Q: The target is a plasmid stabilization system protein from Nitrobacteraceae.

Target sequence: MKIVYSRQAIADLLRAAEYYTLNASPTVARSIGRRIEDVIQRIATAPESAPRVSQRSKVRTVVVIRYPFRIFYRIQLGQIEILHIRHTSRRPPGPEE

Starting minibinder sequence: MLSKKEKKELEKKVKKDYKKRLKLLEKRVKELLEKGFSASIVLDIHDHFVQFHLEKKLPSKSKEYREAFLEVMKGYRKRFEKLAEEYEKKFAGE

Here is the predicted structure of the unmutated complex.
Amino acid sequence: MKIVYSRQAIADLLRAAEYYTLNASPTVARSIGRRIEDVIQRIATAPESAPRVSQRSKVRTVVVIRYPFRIFYRIQLGQIEILHIRHTSRRPPGPEE
Amino acid sequence: MLSKKEKKELEKKVKKDYKKRLKLLEKRVKELLEKGFSASIVLDIHDHFVQFHLEKKLPSKSKEYREAFLEVMKGYRKRFEKLAEEYEKKFAGE
Repeated sequence: MKIVYSRQAIADLLRAAEYYTLNASPTVARSIGRRIEDVIQRIATAPESAPRVSQRSKVRTVVVIRYPFRIFYRIQLGQIEILHIRHTSRRPPGPEE
Repeated sequence: MLSKKEKKELEKKVKKDYKKRLKLLEKRVKELLEKGFSASIVLDIHDHFVQFHLEKKLPSKSKEYREAFLEVMKGYRKRFEKLAEEYEKKFAGE
């Protein structure tokens, strides 16, 4: 099934990569970018296996195991549309975690 | 039917009309490649750009203008493929 990236998803990919460039290294950022892309490609192998974000939503979500990212997508007209890639926040933080 | 010369003039017009958008597209492609994303993602972005403009922005244009647009975008696709190969070599072994 073909994958289409929304403009927001592209911006989110770049933001994620920039976060790790600044907070770790460019090499780590590239490794994490490849991991996120691998998860996206695996969505194409079983696009209906991931849970919907709610009962009424067509939007599905997948976590990137071991990294703090969640990918949001929908299936439309035989294509997978990647909508958002969000940094999962830590559990409700204390004032300064 | 347009001559080869007339087709090339239309391609120049398309490049001029799309100058800012093509510059931004190429910047996005380079940023993604620098961050380690694959040729697959940047070519999908390119192809989506082409599809969007053909469907939403160019229906009011002549058939010849739309064909010139596609020819220009084929050139950009080859450019992005080459860039992806260059970045792939740069990061080989990571």

A: Every structure here is predicted, and every binding outcome is inferred from those predictions rather than measured.

Q: The first trial is F91→I. In the binder's third helix, F91 rests against target R30. What happens?

A: Computed binding goes down, so the starting design remains the template, the best design so far. The variant has no reliable placement on the target. A flat ring probably lies along an arginine better than a branched side chain does.

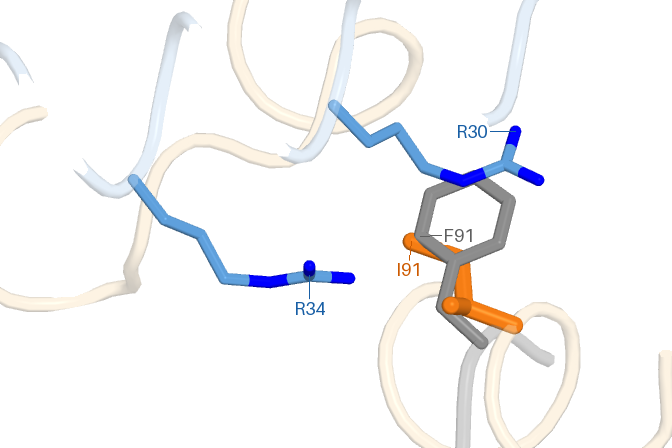
F91→I beside target R30 and R34, with the old side chain gray, the new one orange and target residues blue. In every panel, a dashed line is a polar contact in that particular model; only those that persist from model to model count as bonds in the text.

Q: What about E94→G? At the binder's tail, E94 forms a salt bridge with target R30.

A: The predicted effect is negative, and the template keeps E94. The new contacts are uncertain, but glycine has no charge to offer the arginine, which may explain the loss.

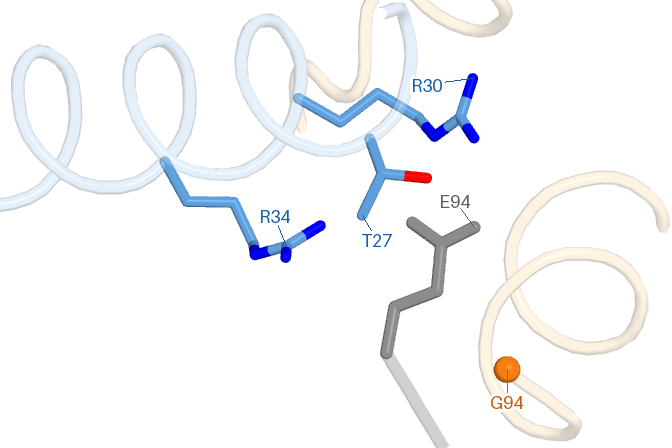
E94→G laid onto the template's pose, with target T27, R30 and R34.

Q: Binder I45, in the second helix, touches target I10. How does I45→V fare?

A: Computed binding is about the same, and I45 stays. Valine still reaches target I10. Binder L32 gains contact with target I10, and binder F37 with target A17 and E37, while binder R28 and E31 lose target L14 and binder H48 loses target V4. These shifts may roughly cancel.

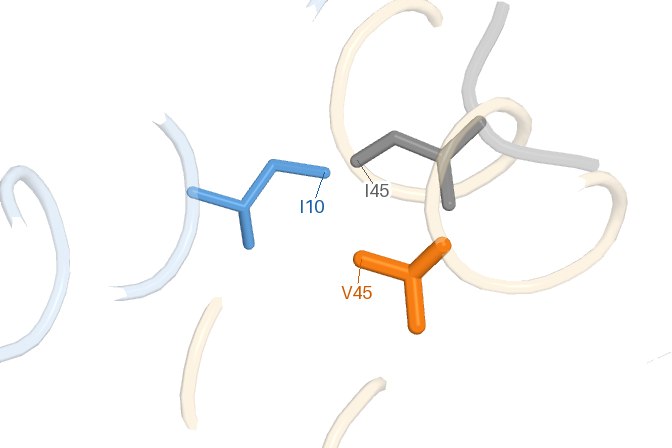
I45→V next to target I10.

Q: F37, in the loop between the binder's first two helices, sits against target L13 and G33. What does F37→M do?

A: It sends computed binding down, and the change is dropped. No dependable pose emerges. A glycine leaves a shallow patch on the target helix, which a rigid ring plausibly covers better than flexible methionine.

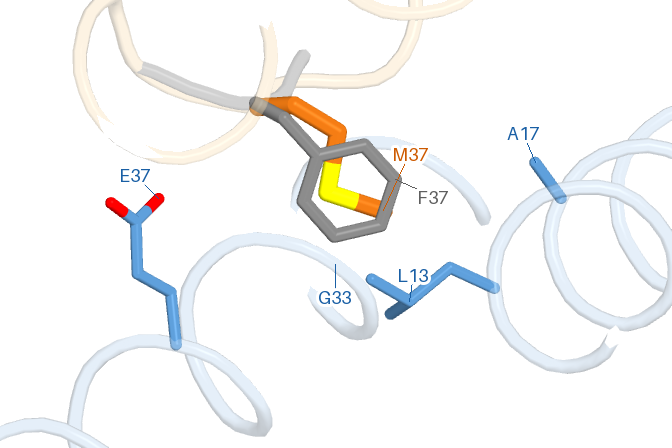
F37→M among target L13, A17, G33 and E37.

Q: And H48→L? This histidine in the binder's second helix contacts target V4.

A: The predicted effect is negative, so H48 is retained. The model cannot place this variant with confidence. Leucine might seem a natural partner for valine, but the site may need histidine's flat shape or its ability to hydrogen bond.

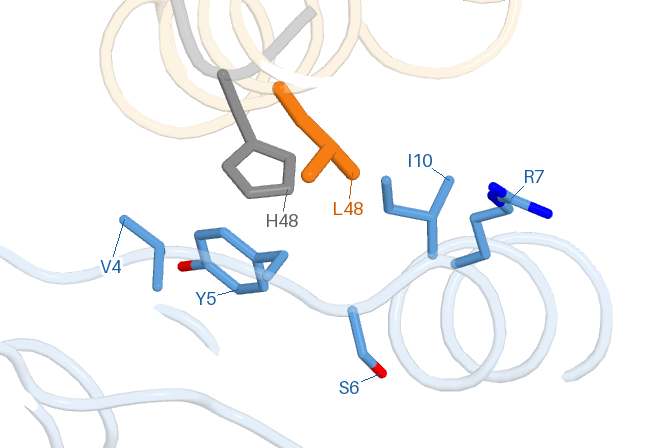
H48→L with target V4, Y5, S6, R7 and I10.

Q: Binder S40, early in the second helix, only grazes target E37 and Q41. What comes of S40→D?

A: Computed binding goes down, and serine stays. The bound arrangement is unclear. A negative charge near target E37 may be more than this particular template can accommodate.

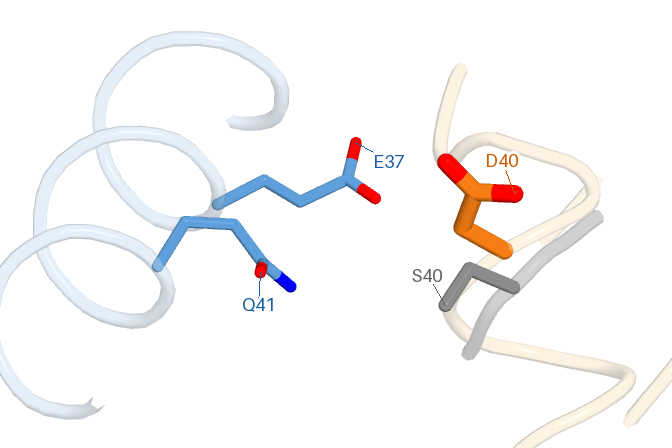
S40→D near target E37 and Q41.

Q: In the binder's first helix, K35 lies against target A17 and forms a salt bridge with target E18. What about K35→A?

A: Computed binding goes up, and A35 enters the template. The alanine only brushes target A17, A29, R30 and G33, but binder E34 gains a salt bridge to target R30, and binder F37 gains contact with target E37. Removing the long lysine may let its neighbors settle better, outweighing the lost charge pair.

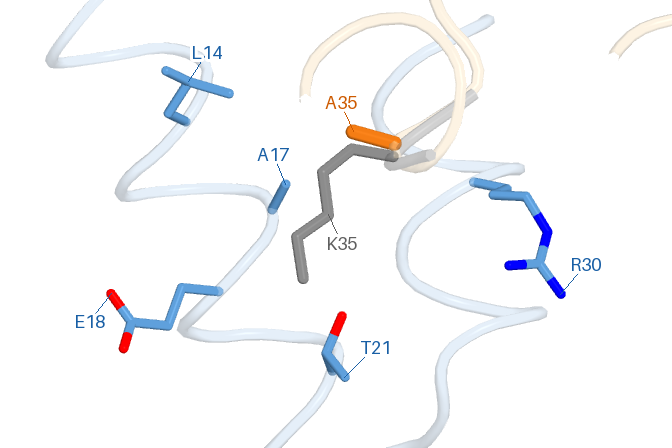
K35→A with target L14, A17, E18, T21 and R30.

Q: In this template, binder E94 touches target T27 and forms salt bridges with target R30 and R34. How does E94→N do?

A: The predicted effect is strongly negative, and E94 stays. There is no trustworthy pose to inspect. Asparagine is polar but, like glycine, uncharged, which suggests that the arginines favor a negative partner here.

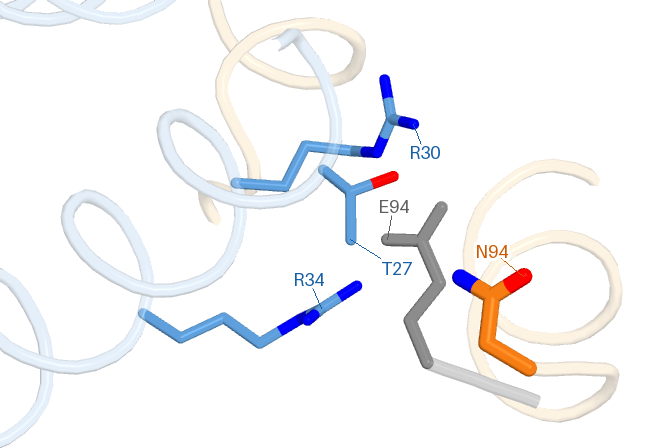
E94→N overlaid on the template's pose, with target T27, R30 and R34.

Q: Binder F91 still leans on target R30. What if the change is F91→D?

A: Computed binding goes down sharply, leaving the template as it is. The binder's position becomes uncertain. Aspartate could in principle pair with arginine, but this spot seems to need the ring's broad surface more than an opposite charge.

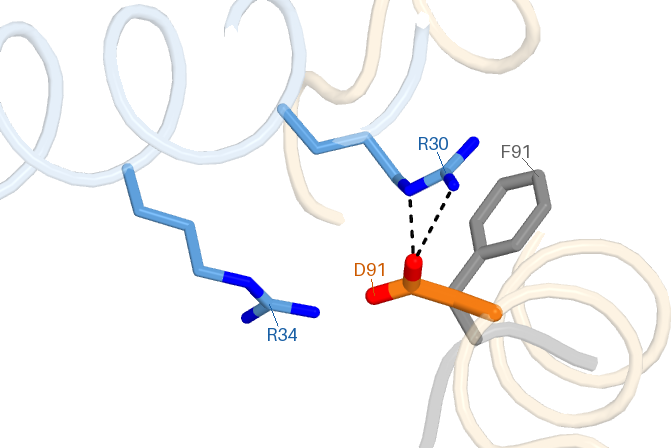
F91→D beside target R30 and R34.

Q: Binder F37 now contacts target L13, G33 and E37. What follows from F37→A?

A: A large negative effect is predicted, so F37 remains. No convincing complex forms in the model. A methyl group presumably leaves empty most of the space the ring fills against the two target helices.

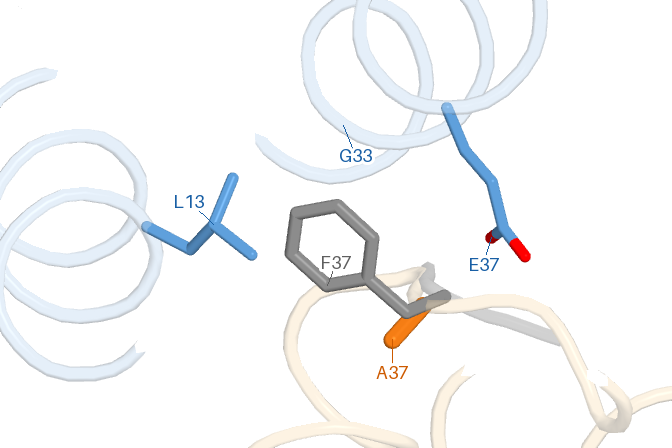
F37→A laid onto the template's pose, with target L13, G33 and E37.

Q: How about F91→Q, again replacing the binder ring that lies on target R30?

A: Computed binding goes far down, and the template is unchanged. The pose is again unresolved. With isoleucine, aspartate and glutamine all falling short, the aromatic ring looks important, whether for meeting the arginine or for supporting the binder's own fold.

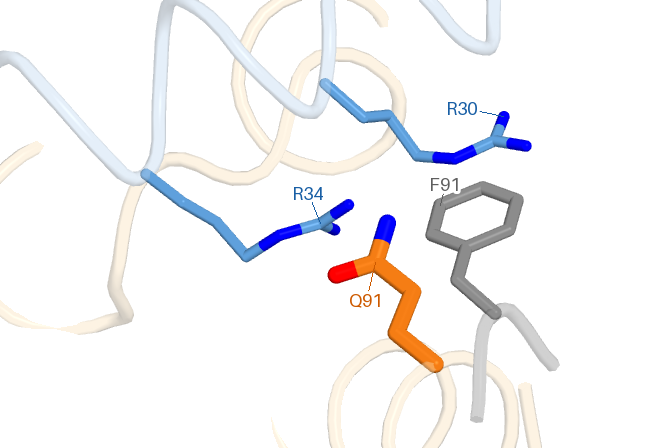
F91→Q beside target R30 and R34.

Q: And F37→V, at the binder loop position touching target L13, G33 and E37?

A: The predicted effect is strongly negative, and phenylalanine is kept. No contacts can be read reliably. Methionine, alanine and valine are all nonpolar, so that property alone seems insufficient without the ring's size and shape.

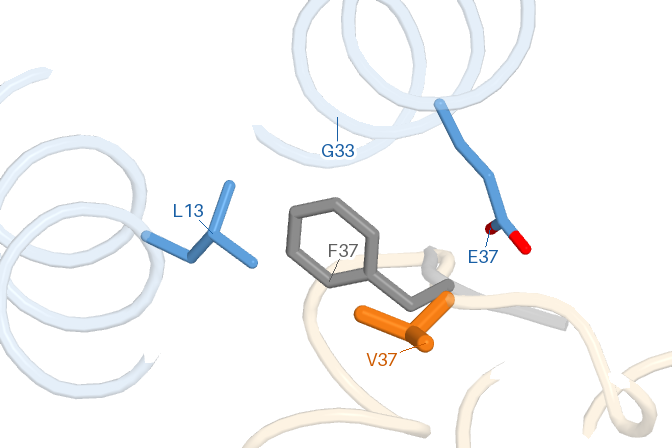
F37→V overlaid on the template's pose, with target L13, G33 and E37.

Q: D44, in the binder's second helix, hardly reaches target K2, I3 and Y5. What does D44→Q give?

A: Computed binding goes up by a wide margin, and Q44 joins the template. Glutamine hydrogen bonds to the backbone of target I3 and Y5 and rests against target V4 and Y5. Its extra length and its amide, which both donates and accepts hydrogen bonds, likely suit the edge of this strand.

Nearby, binder H48 trades contact with target V4 for a hydrogen bond to the backbone of target Y5. Binder S40 gains a hydrogen bond to target E37 and binder I41 reaches target L13, while binder F37 loses target E37.

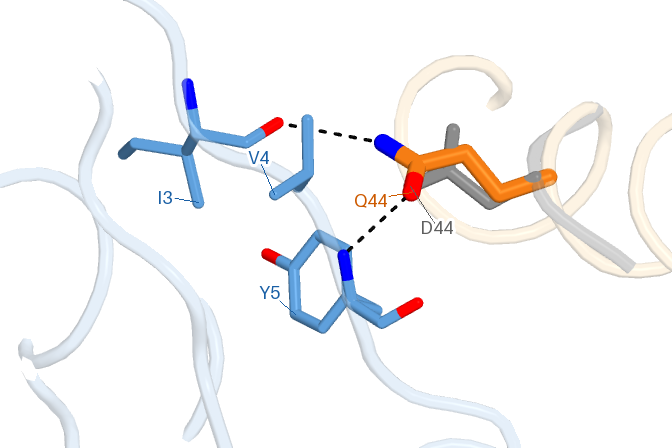
D44→Q with target I3, V4 and Y5, the old binder laid onto the new pose.

Q: Binder E31, in the first helix, now makes only glancing contact with target L14 and A17. What happens with E31→L?

A: The predicted effect is positive, and L31 is carried forward. Leucine settles against target A17 and E18, although a backbone hydrogen bond between binder E34 and target R30 is lost. It probably helps by covering nonpolar surface and removing a negative charge near target E18.

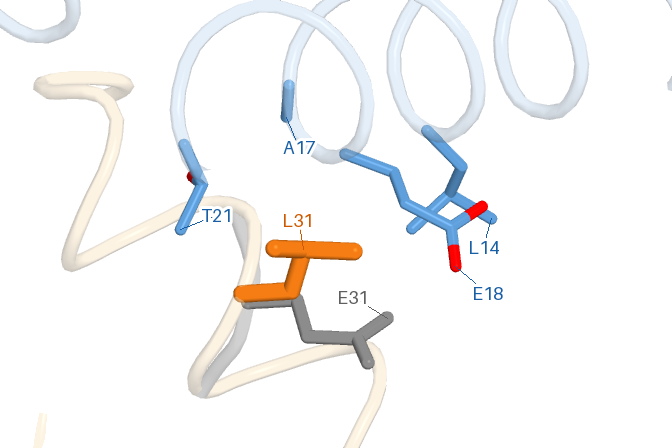
E31→L with target L14, A17, E18 and T21.

Q: Binder S40 now hydrogen bonds to target E37. How does S40→D fare on this template?

A: Computed binding holds about level, so S40 stays. Aspartate loses that bond and only skims target I3 and Y5. The contacts don't explain why the earlier penalty disappears, though an interface better anchored elsewhere may tolerate more.

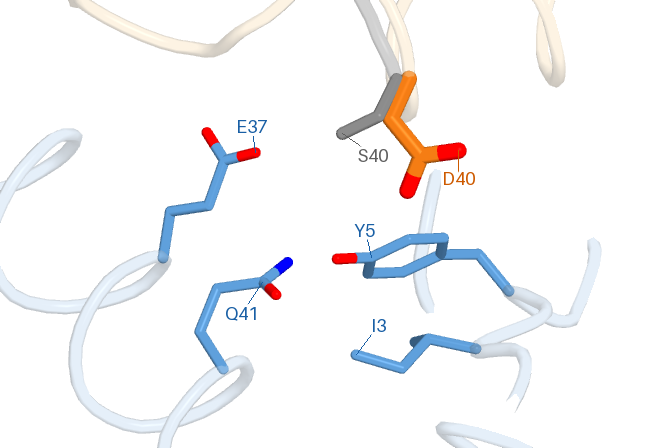
S40→D near target I3, Y5, E37 and Q41.

Q: Binder I45 still sits on target I10. What is the result of I45→Y?

A: Computed binding goes up, and the template takes Y45. Tyrosine touches both I10 and L14 on the target, while binder S40 loses its hydrogen bond to target E37. The larger side chain appears to span a nonpolar patch that isoleucine and valine cover only partly.

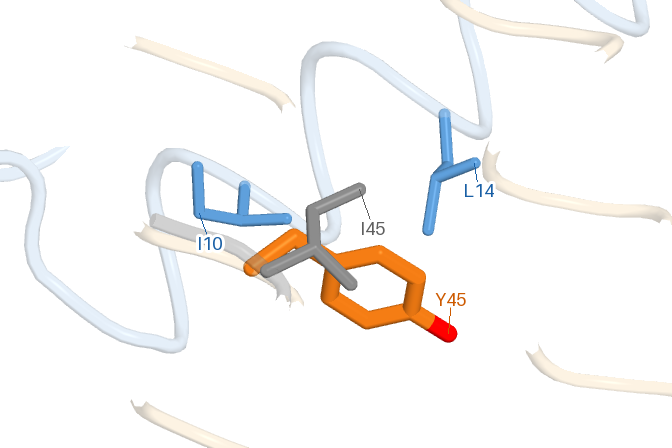
I45→Y next to target I10 and L14.

Q: G36, in the binder loop just before F37, lightly brushes target R30, R34 and E37. What about G36→S?

A: The predicted effect is large and negative, so glycine stays. The variant finds no reliable pose, and such faint contacts don't account for that. The turn may need a backbone shape that glycine adopts easily, or lack room for a side chain.

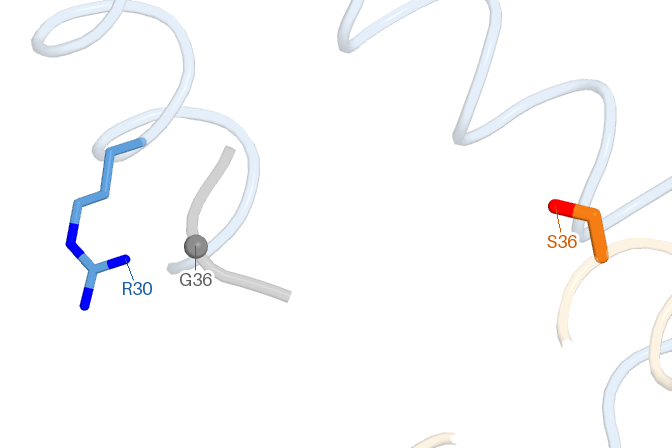
G36→S laid onto the template's pose, with target R30.

Q: Which design is best overall?

A: The one with K35→A + D44→Q + E31→L + I45→Y. Its computed binding is far above the start's, and its interface is predicted with confidence.

Final sequence: MLSKKEKKELEKKVKKDYKKRLKLLEKRVKLLLEAGFSASIVLQYHDHFVQFHLEKKLPSKSKEYREAFLEVMKGYRKRFEKLAEEYEKKFAGE

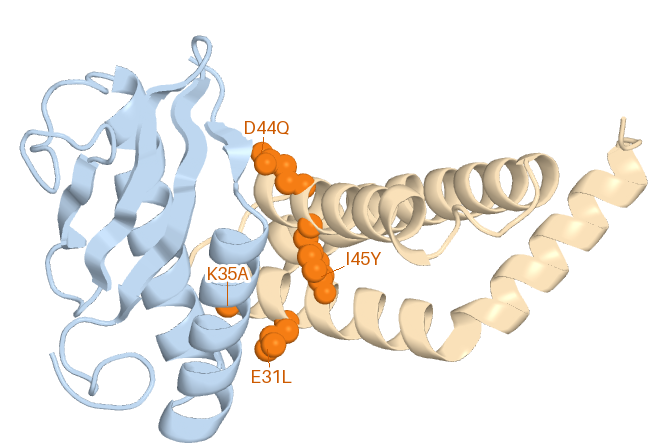
The whole final complex, with the target pale blue, the binder pale orange and the side chains that differ from the start as orange spheres.

Q: So what does this target want from a binder?

A: Along the target's strand, the predictions favor side chains that hydrogen bond to backbone, as binder Q44 and H48 do. Over the target helix bearing I10, L13, L14 and A17, they favor largely nonpolar cover from binder L31, L32, I41 and Y45, with a small residue at binder position 35. They also favor aromatic rings at binder F37, against target L13, G33 and I36, and at binder F91, against target R30. An acidic binder E94 pairs with target R30 and R34.

The predictions argue against non-aromatic replacements for binder F37 or F91, removing the charge of binder E94, leucine at binder position 48 and serine in place of binder G36. Aspartate at binder position 40 is neutral at best, depending on the rest of the interface.